Side-chain replacements in a minibinder against SarZ

An arginine stands out at this site on SarZ, a helix-turn-helix transcriptional regulator. It projects from a helix near a proline and a leucine, placing a positive charge beside a small hydrophobic patch. None of the binders described here was made or assayed; all structures and binding effects were computed.

Target sequence: MSNDHLKLDKQLCFPLYAASNLLVKVYRPLLEPLGLTYSQYLVMLVLWERDSVSVGDLGHCLYLDSGTLTPLLKRMENSGFINRRRDSNDERRVLVSLTAKGSEIKELAVNIPNKLSEQLNISDISELRSEIQSLVQSLAKAT

Starting binder, 79 residues: HSPEELARLRYELEDDLDQMLKYLDQLRQNLDDPAIFNFYARKFYALYRAALKRFPRHAEELEEYEGLVQAVERAYARR

Predicted complex (target, then binder):
């Protein structure tokens, strides 16, 4: 006999997995004209809010290990979006800051959240966002 | 290839490199679980080999990412 509590549509894990993958695909046509991948866009969102962030703090914001984040940042630096430099007050820390290009492309990105919201046709995006943020906080506490 | 086609190819490579970093992150998080570690190592190498075929002119960049995985594999072997 099947075990009904193990059915895919009863799991929390599957809709999170599916939403994460599908969201990347939905963002792609919006981000490609800017030359940003989805992961690079997330980095830019942090930097547009607060410039000059350590790699460690950036990884904390994005839930990424600094060793995994570093190759992503190297590509972004090579593309001209950011600079990386050692912190003059602590040479163990690397600071990430926007270039002029990185700062200016924010203007091109400003409408992406609204375009996404319209494309998804979600009537109360604020409520959905709050529920997902609460879930993220609960998951972070459990790890 | 037109400039637009080259830009699209570069963007597709960037997507593959991002996915490789997701596998790398999983490898680093699972040094103590051989079943999960080996699962993500196989996923990485499958993508890596496919990317080498699709982007032969970017082999050096792809090999840099293999080098990152090899460093994690050495850390895994020391445990």

That arginine, target Arg75, met binder Glu14, Leu17 and Asp18 from helix 1 and Tyr65 from helix 3. Each design below was built on the baseline, the best sequence up to that point, and compared with it.

Design 1. The predicted effect of L21F on binding was detrimental. Binder Leu21, on helix 1, had rested against target Pro71 and Leu72. Phenylalanine kept Leu72 and reached target Ser39, Leu64 and Thr68, but left Pro71. Binder Asp18 also gained hydrogen bonds to Ser39. The wider contact did not pay, suggesting that shape mattered more than reach.

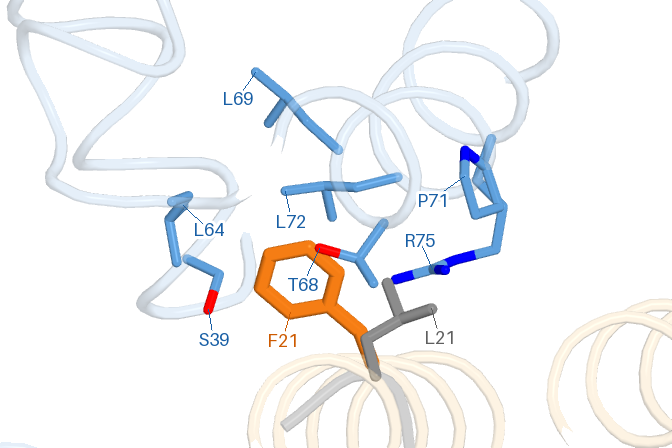
L21F near target Pro71 and Leu72, with the old side chain in gray, the new one in orange and target residues in blue. The close-ups each come from a single predicted structure, whose polar contacts are dashed; the text counts only contacts that most of the models share.

Design 2. With L21W, the binder was expected to bind far less tightly. Tryptophan retained target Pro71 and Leu72, added Ser39, Leu64 and Thr68, and hydrogen-bonded to the Thr68 backbone. Elsewhere, packing was lost between binder Tyr11 and target Thr37, and between binder Arg28 and target Gly67. The bulky ring may have unseated helix 1.

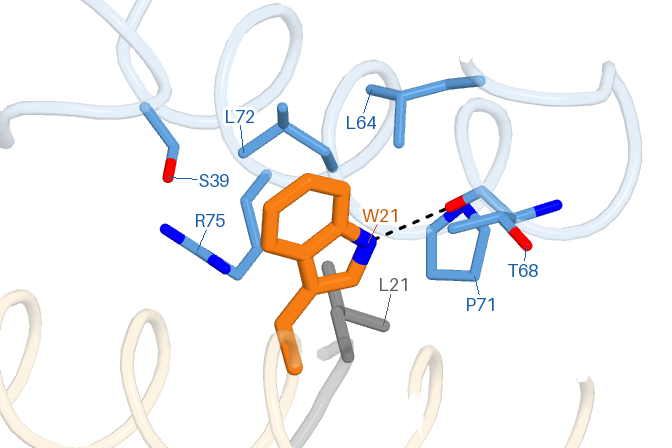
L21W among target Ser39, Thr68, Pro71 and Leu72.

Design 3. For R8K, no appreciable effect on affinity was expected. Binder Arg8, early in helix 1, had only grazed target Glu32, whereas lysine formed a salt bridge with it. Ion pairs at an interface rim often gain little because water competes for both charges, which may have applied here. Arg8 was retained.

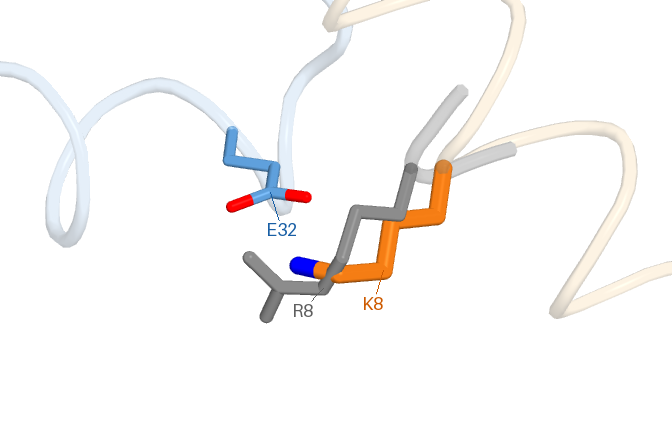
R8K beside target Glu32.

Design 4. The prediction for Y11A was strongly unfavorable. Binder Tyr11, on helix 1, had lain across target Arg28, Glu32, Gly35, Leu36 and Thr37 and hydrogen-bonded to the Leu36 backbone. With alanine, the binder could not be placed reliably on the target. A methyl group offers neither a broad face nor a hydroxyl, so an anchor had probably been removed.

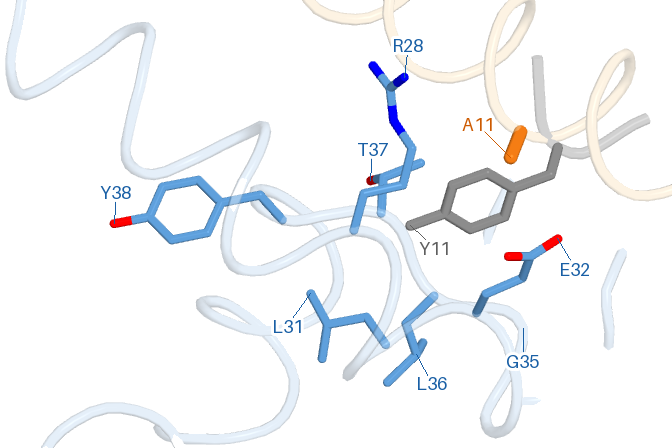
Y11A with target Arg28, Glu32, Leu36 and Thr37.

Design 5. Relative to the baseline, D15E gave a better predicted binder. Binder Asp15, on helix 1, had formed a salt bridge with target Arg28. Glutamate preserved the bridge and also packed against that arginine. The extra methylene plausibly let the charges meet comfortably while burying more surface. This design became the baseline.

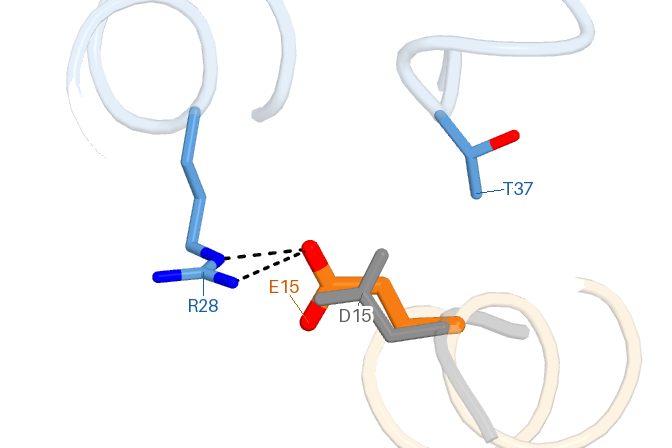
D15E near target Arg28 and Thr37.

Design 6. Once E14R was introduced, the modelled interaction weakened greatly. Binder Glu14 had made a hydrogen bond to target Gln40 and a salt bridge to Arg75, and the variant yielded no dependable bound structure. Repulsion between the new arginine and target Arg75 was a likely cause.

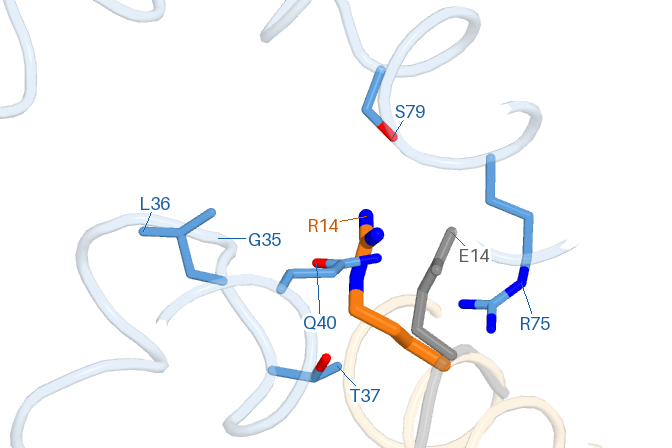
E14R laid onto the earlier design's pose, near target Gln40 and Arg75.

Design 7. The computed effect of Y11S on binding was severely detrimental. Serine merely brushed target Glu32, giving up tyrosine's broad packing and its bond to the target Leu36 backbone. Binder Arg28 also lost a hydrogen bond to target Thr68. A hydroxyl was apparently of little use without the ring that carried it to the target.

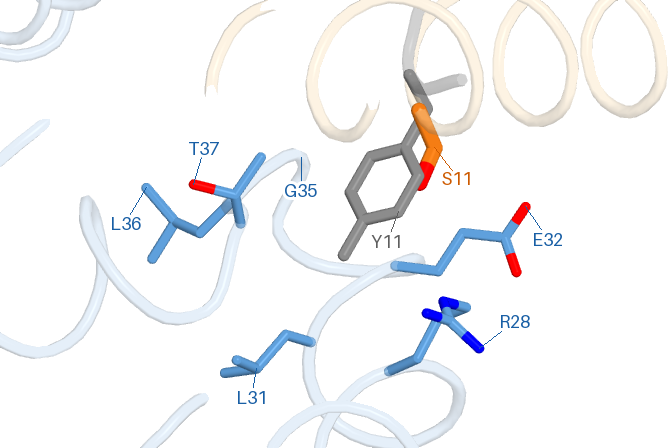
Y11S with target Glu32, Gly35 and Leu36.

Design 8. With E14F+E15Y, the binder was expected to bind much less tightly. Binder Glu14 had engaged target Gln40 and Arg75, and binder Glu15 had paired with target Arg28. With aromatic rings in their place, no trustworthy complex emerged. Lost charge pairing was a reasonable explanation, though the cost of each replacement could not be separated.

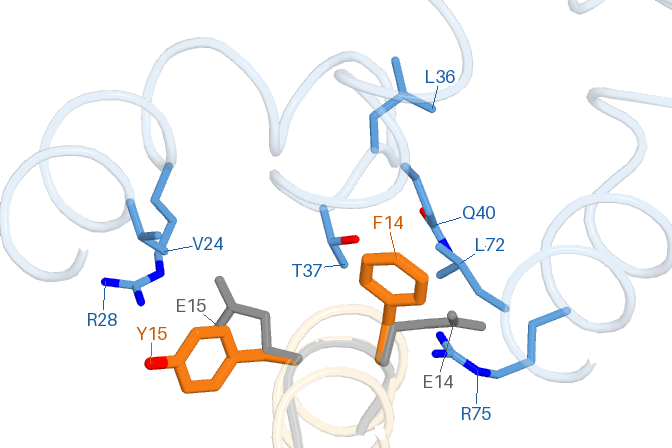
E14F+E15Y overlaid on the earlier design's pose, with target Arg28, Gln40 and Arg75.

Design 9. The expected effect of L17E+E61R on affinity was highly detrimental. Binder Leu17 had packed against target Arg75. Glutamate kept that contact and added a salt bridge, while position 61, on binder helix 3, only skimmed Arg75 before and after. Binder Glu14 lost its own bridge to Arg75 and gained a hydrogen bond to target Ser79. Also lost were the bridge from binder Arg28 to target Asp65 and the packing of binder Tyr65 on target Pro71. The new acid may have competed with Glu14, but either replacement could have been responsible.

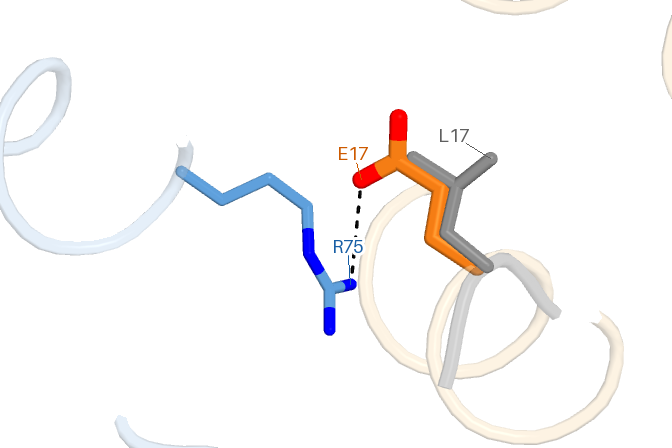
L17E beside target Arg75.

Design 10. The prediction for E15S was unfavorable to binding. Serine hardly reached target Thr37 and gave up glutamate's salt bridge and packing with target Arg28. Binder Tyr11 also slipped off target Gly35. Taken with the aspartate comparison, this suggested that position 15 benefited from both charge and length.

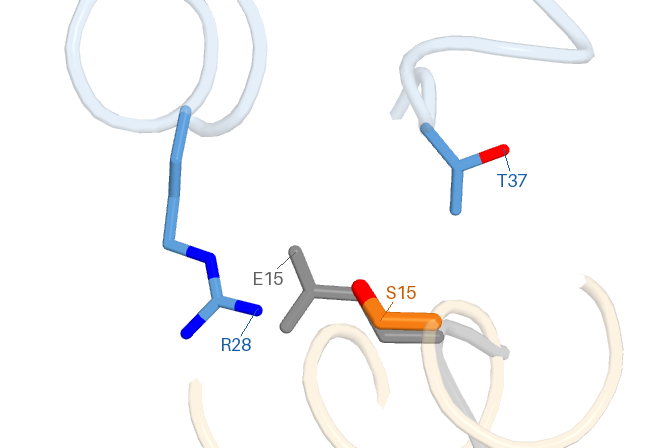
E15S near target Arg28 and Thr37.

Design 11. Relative to the baseline, L21G+E64K made a far poorer predicted binder. Binder Leu21 had covered target Pro71 and Leu72, and binder Glu64, on helix 3, had paired with target Lys74. The variant's placement was uncertain. Glycine removes packing and tends to destabilize helices, while the new lysine would face a like charge; either or both could have mattered.

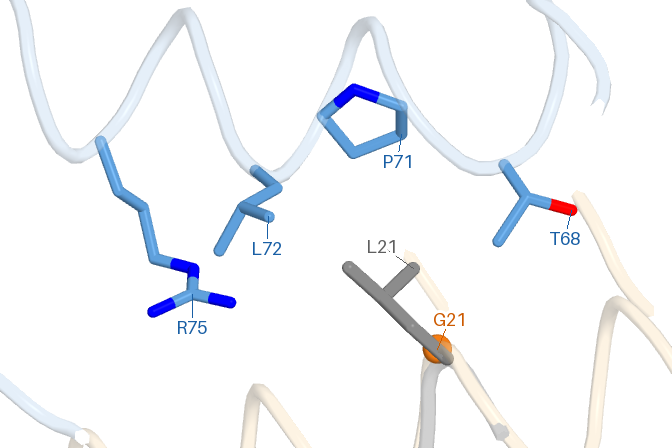
L21G laid onto the earlier design's pose, by target Pro71 and Leu72.

Design 12. Once D25Q+H58Y was introduced, the modelled interaction strengthened. Binder Asp25, on helix 1, had hydrogen-bonded to target Thr68 but sat near the like charge of target Asp65. Glutamine kept that bond, packed against target Leu64 and Thr68, and bonded to the backbone of target Tyr63 and Asp65. Binder Glu14 and Asp18 gained packing on target Arg75 and Ser39, respectively. Position 58, in a binder loop, made no lasting target contact as either residue. A longer, neutral amide seemed well suited to the target loop, but neither replacement was tried alone. Both entered the baseline.

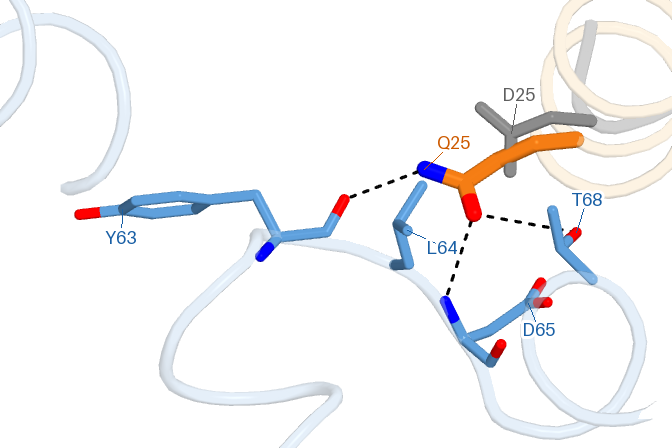
D25Q with target Tyr63, Leu64, Asp65 and Thr68.

Design 13. The predicted effect of R10Q+D18M on binding was strongly detrimental. On binder helix 1, Arg10 had lightly touched target Arg75, and glutamine made no persistent contact. Binder Asp18 had hydrogen-bonded to target Thr37 and bridged to Arg75, whereas methionine offered only packing, against target Ser39 and Leu72. Binder Tyr65 lost its bond to Arg75, although binder Glu64 gained a bridge to target Lys74. Disruption of the polar network was a plausible cause, but the blame could not be assigned to one replacement.

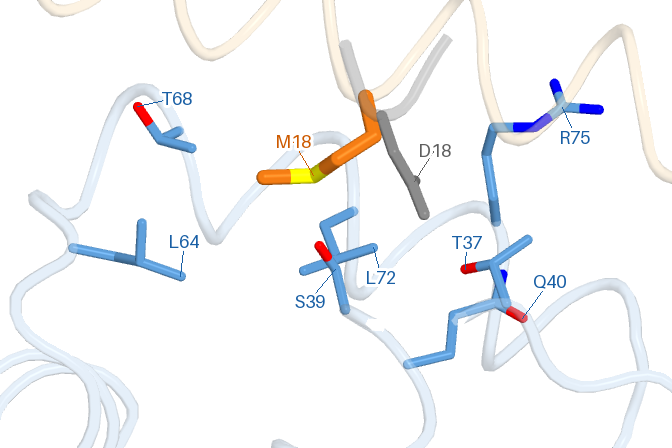
D18M among target Thr37, Ser39, Leu72 and Arg75.

Design 14. With E61L, the binder was expected to bind far less tightly. Binder Glu61 had made only glancing contact with target Arg75, yet the leucine variant found no convincing binding position. Direct contacts did not explain so large a loss; longer-range attraction to the arginine may have contributed.

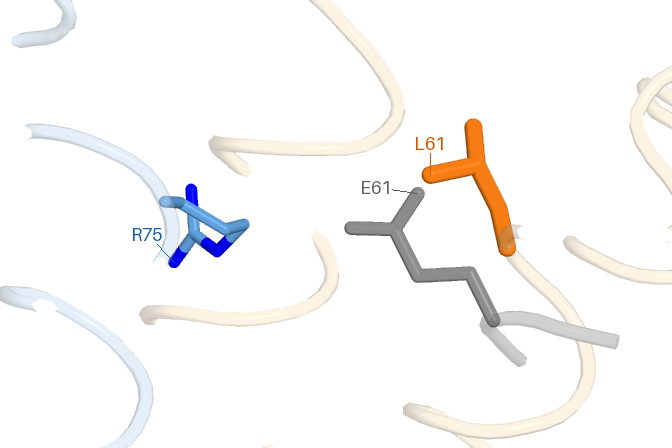
E61L overlaid on the earlier design's pose, near target Arg75.

Design 15. The computed effect of R10A+Y11T on affinity was severely detrimental. Binder Arg10 had been at the fringe of target Arg75, while Tyr11 had packed against target Arg28, Glu32, Leu36 and Thr37. No reliable complex was obtained. Losing the ring could have sufficed, as with alanine and serine, though R10A may have added to the cost.

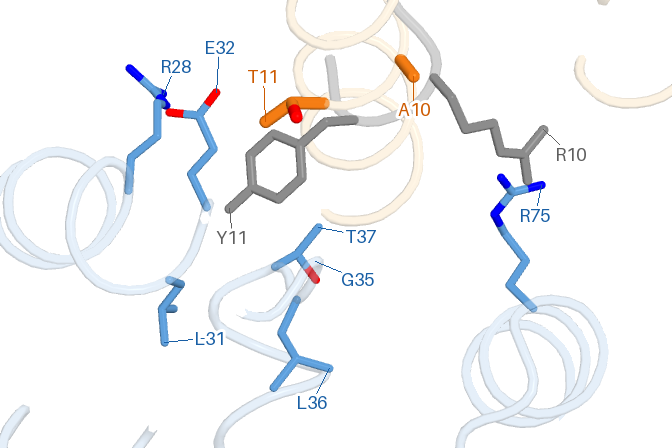
R10A+Y11T with target Arg28, Glu32, Leu36 and Arg75.

Design 16. The prediction for L24I showed essentially no effect on binding. Binder Leu24, on helix 1, had just brushed target Gly67 and Thr68, and isoleucine held no consistent contact. There was presumably little to lose at this peripheral position, and the baseline kept leucine.

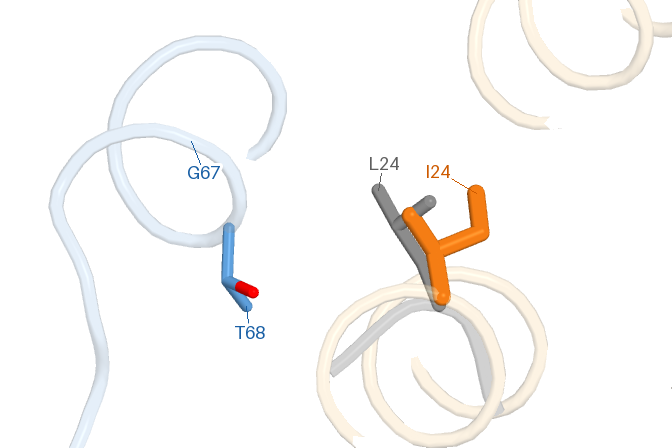
L24I near target Gly67 and Thr68.

Design 17. Relative to the baseline, L27M produced a better predicted binder. Neither side chain at this helix 1 position was in sustained contact with the target. Binder Asp18, Gln25 and Tyr65 even lost packing on target Ser39, Thr68 and Pro71, respectively, so the contacts did not explain the gain. Met27 was carried into the baseline.

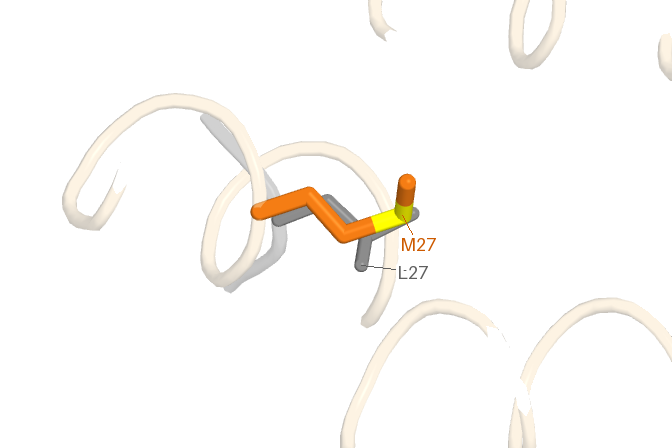
L27M, with no target residue close enough to be drawn.

Design 18. Once L21T was introduced, the modelled interaction weakened sharply. Threonine kept target Pro71 and touched Thr68 but no longer reached Leu72. Binder Gln25 and Tyr65 regained their packing without rescuing the design. A short, polar, beta-branched side chain probably covered the hydrophobic patch poorly.

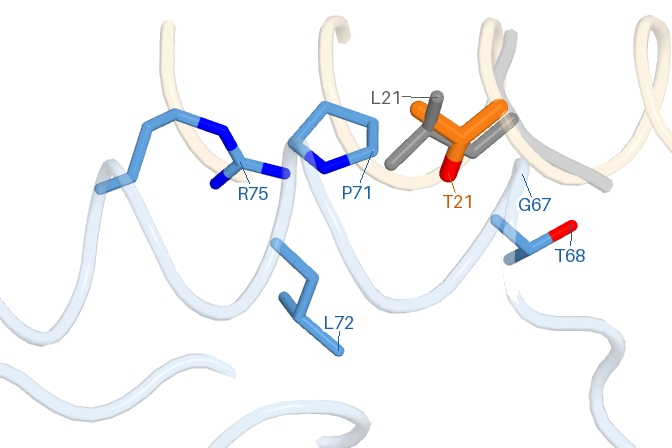
L21T with target Thr68, Pro71 and Leu72.

Design 19. The predicted effect of R10Q on binding was detrimental. Glutamine lost only the faint contact between binder Arg10 and target Arg75, which hardly accounted for the decline. The loss was smaller than for R10Q+D18M, hinting that methionine had carried its own cost, although the baselines differed.

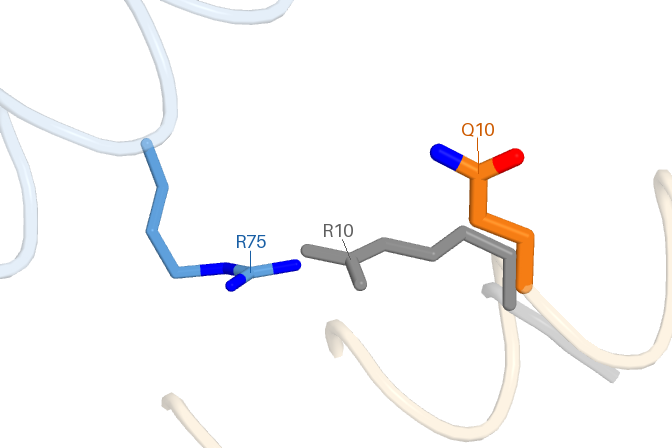
R10Q near target Arg75.

The best overall was design 17, which carried D15E+D25Q+L27M+H58Y. It was predicted to bind far better than the start, and its interface was modelled with confidence.

Final sequence: HSPEELARLRYELEEDLDQMLKYLQQMRQNLDDPAIFNFYARKFYALYRAALKRFPRYAEELEEYEGLVQAVERAYARR

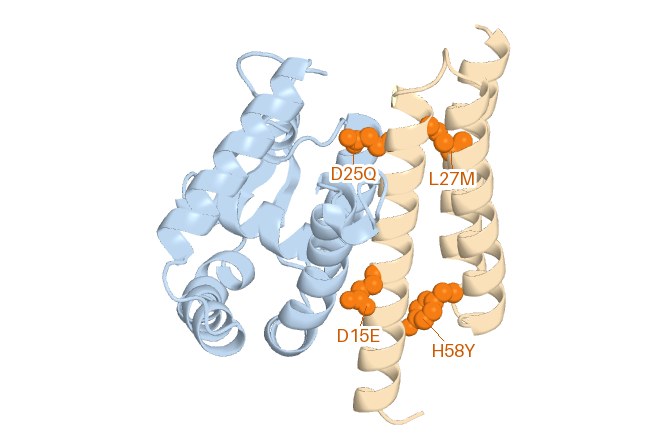
The whole final complex, with the target in pale blue, the binder in pale orange and side chains that differ from the start as orange spheres.

Against this site, the predictions favored an interface carried mainly by binder helix 1. Position 11 called for tyrosine, lying across target Gly35 to Thr37 and bonding to the backbone. Acids at binder positions 14 and 18 paired with target Arg75, and glutamate at 15 suited target Arg28 better than aspartate or serine did. At binder position 21, leucine fitted target Pro71 and Leu72 best among the residues tried. Glutamine at 25, facing the target's Asp65 loop, was favored in combination with binder Tyr58, and methionine at 27 helped for reasons that remained unclear.

The predictions disfavored small residues at binder position 11, a positive charge at 14, and aromatic rings or threonine at 21. They also argued for keeping binder Arg10 and Glu61 despite their slight contacts, and against pursuing extra packing or a new salt bridge at the expense of interactions already in place.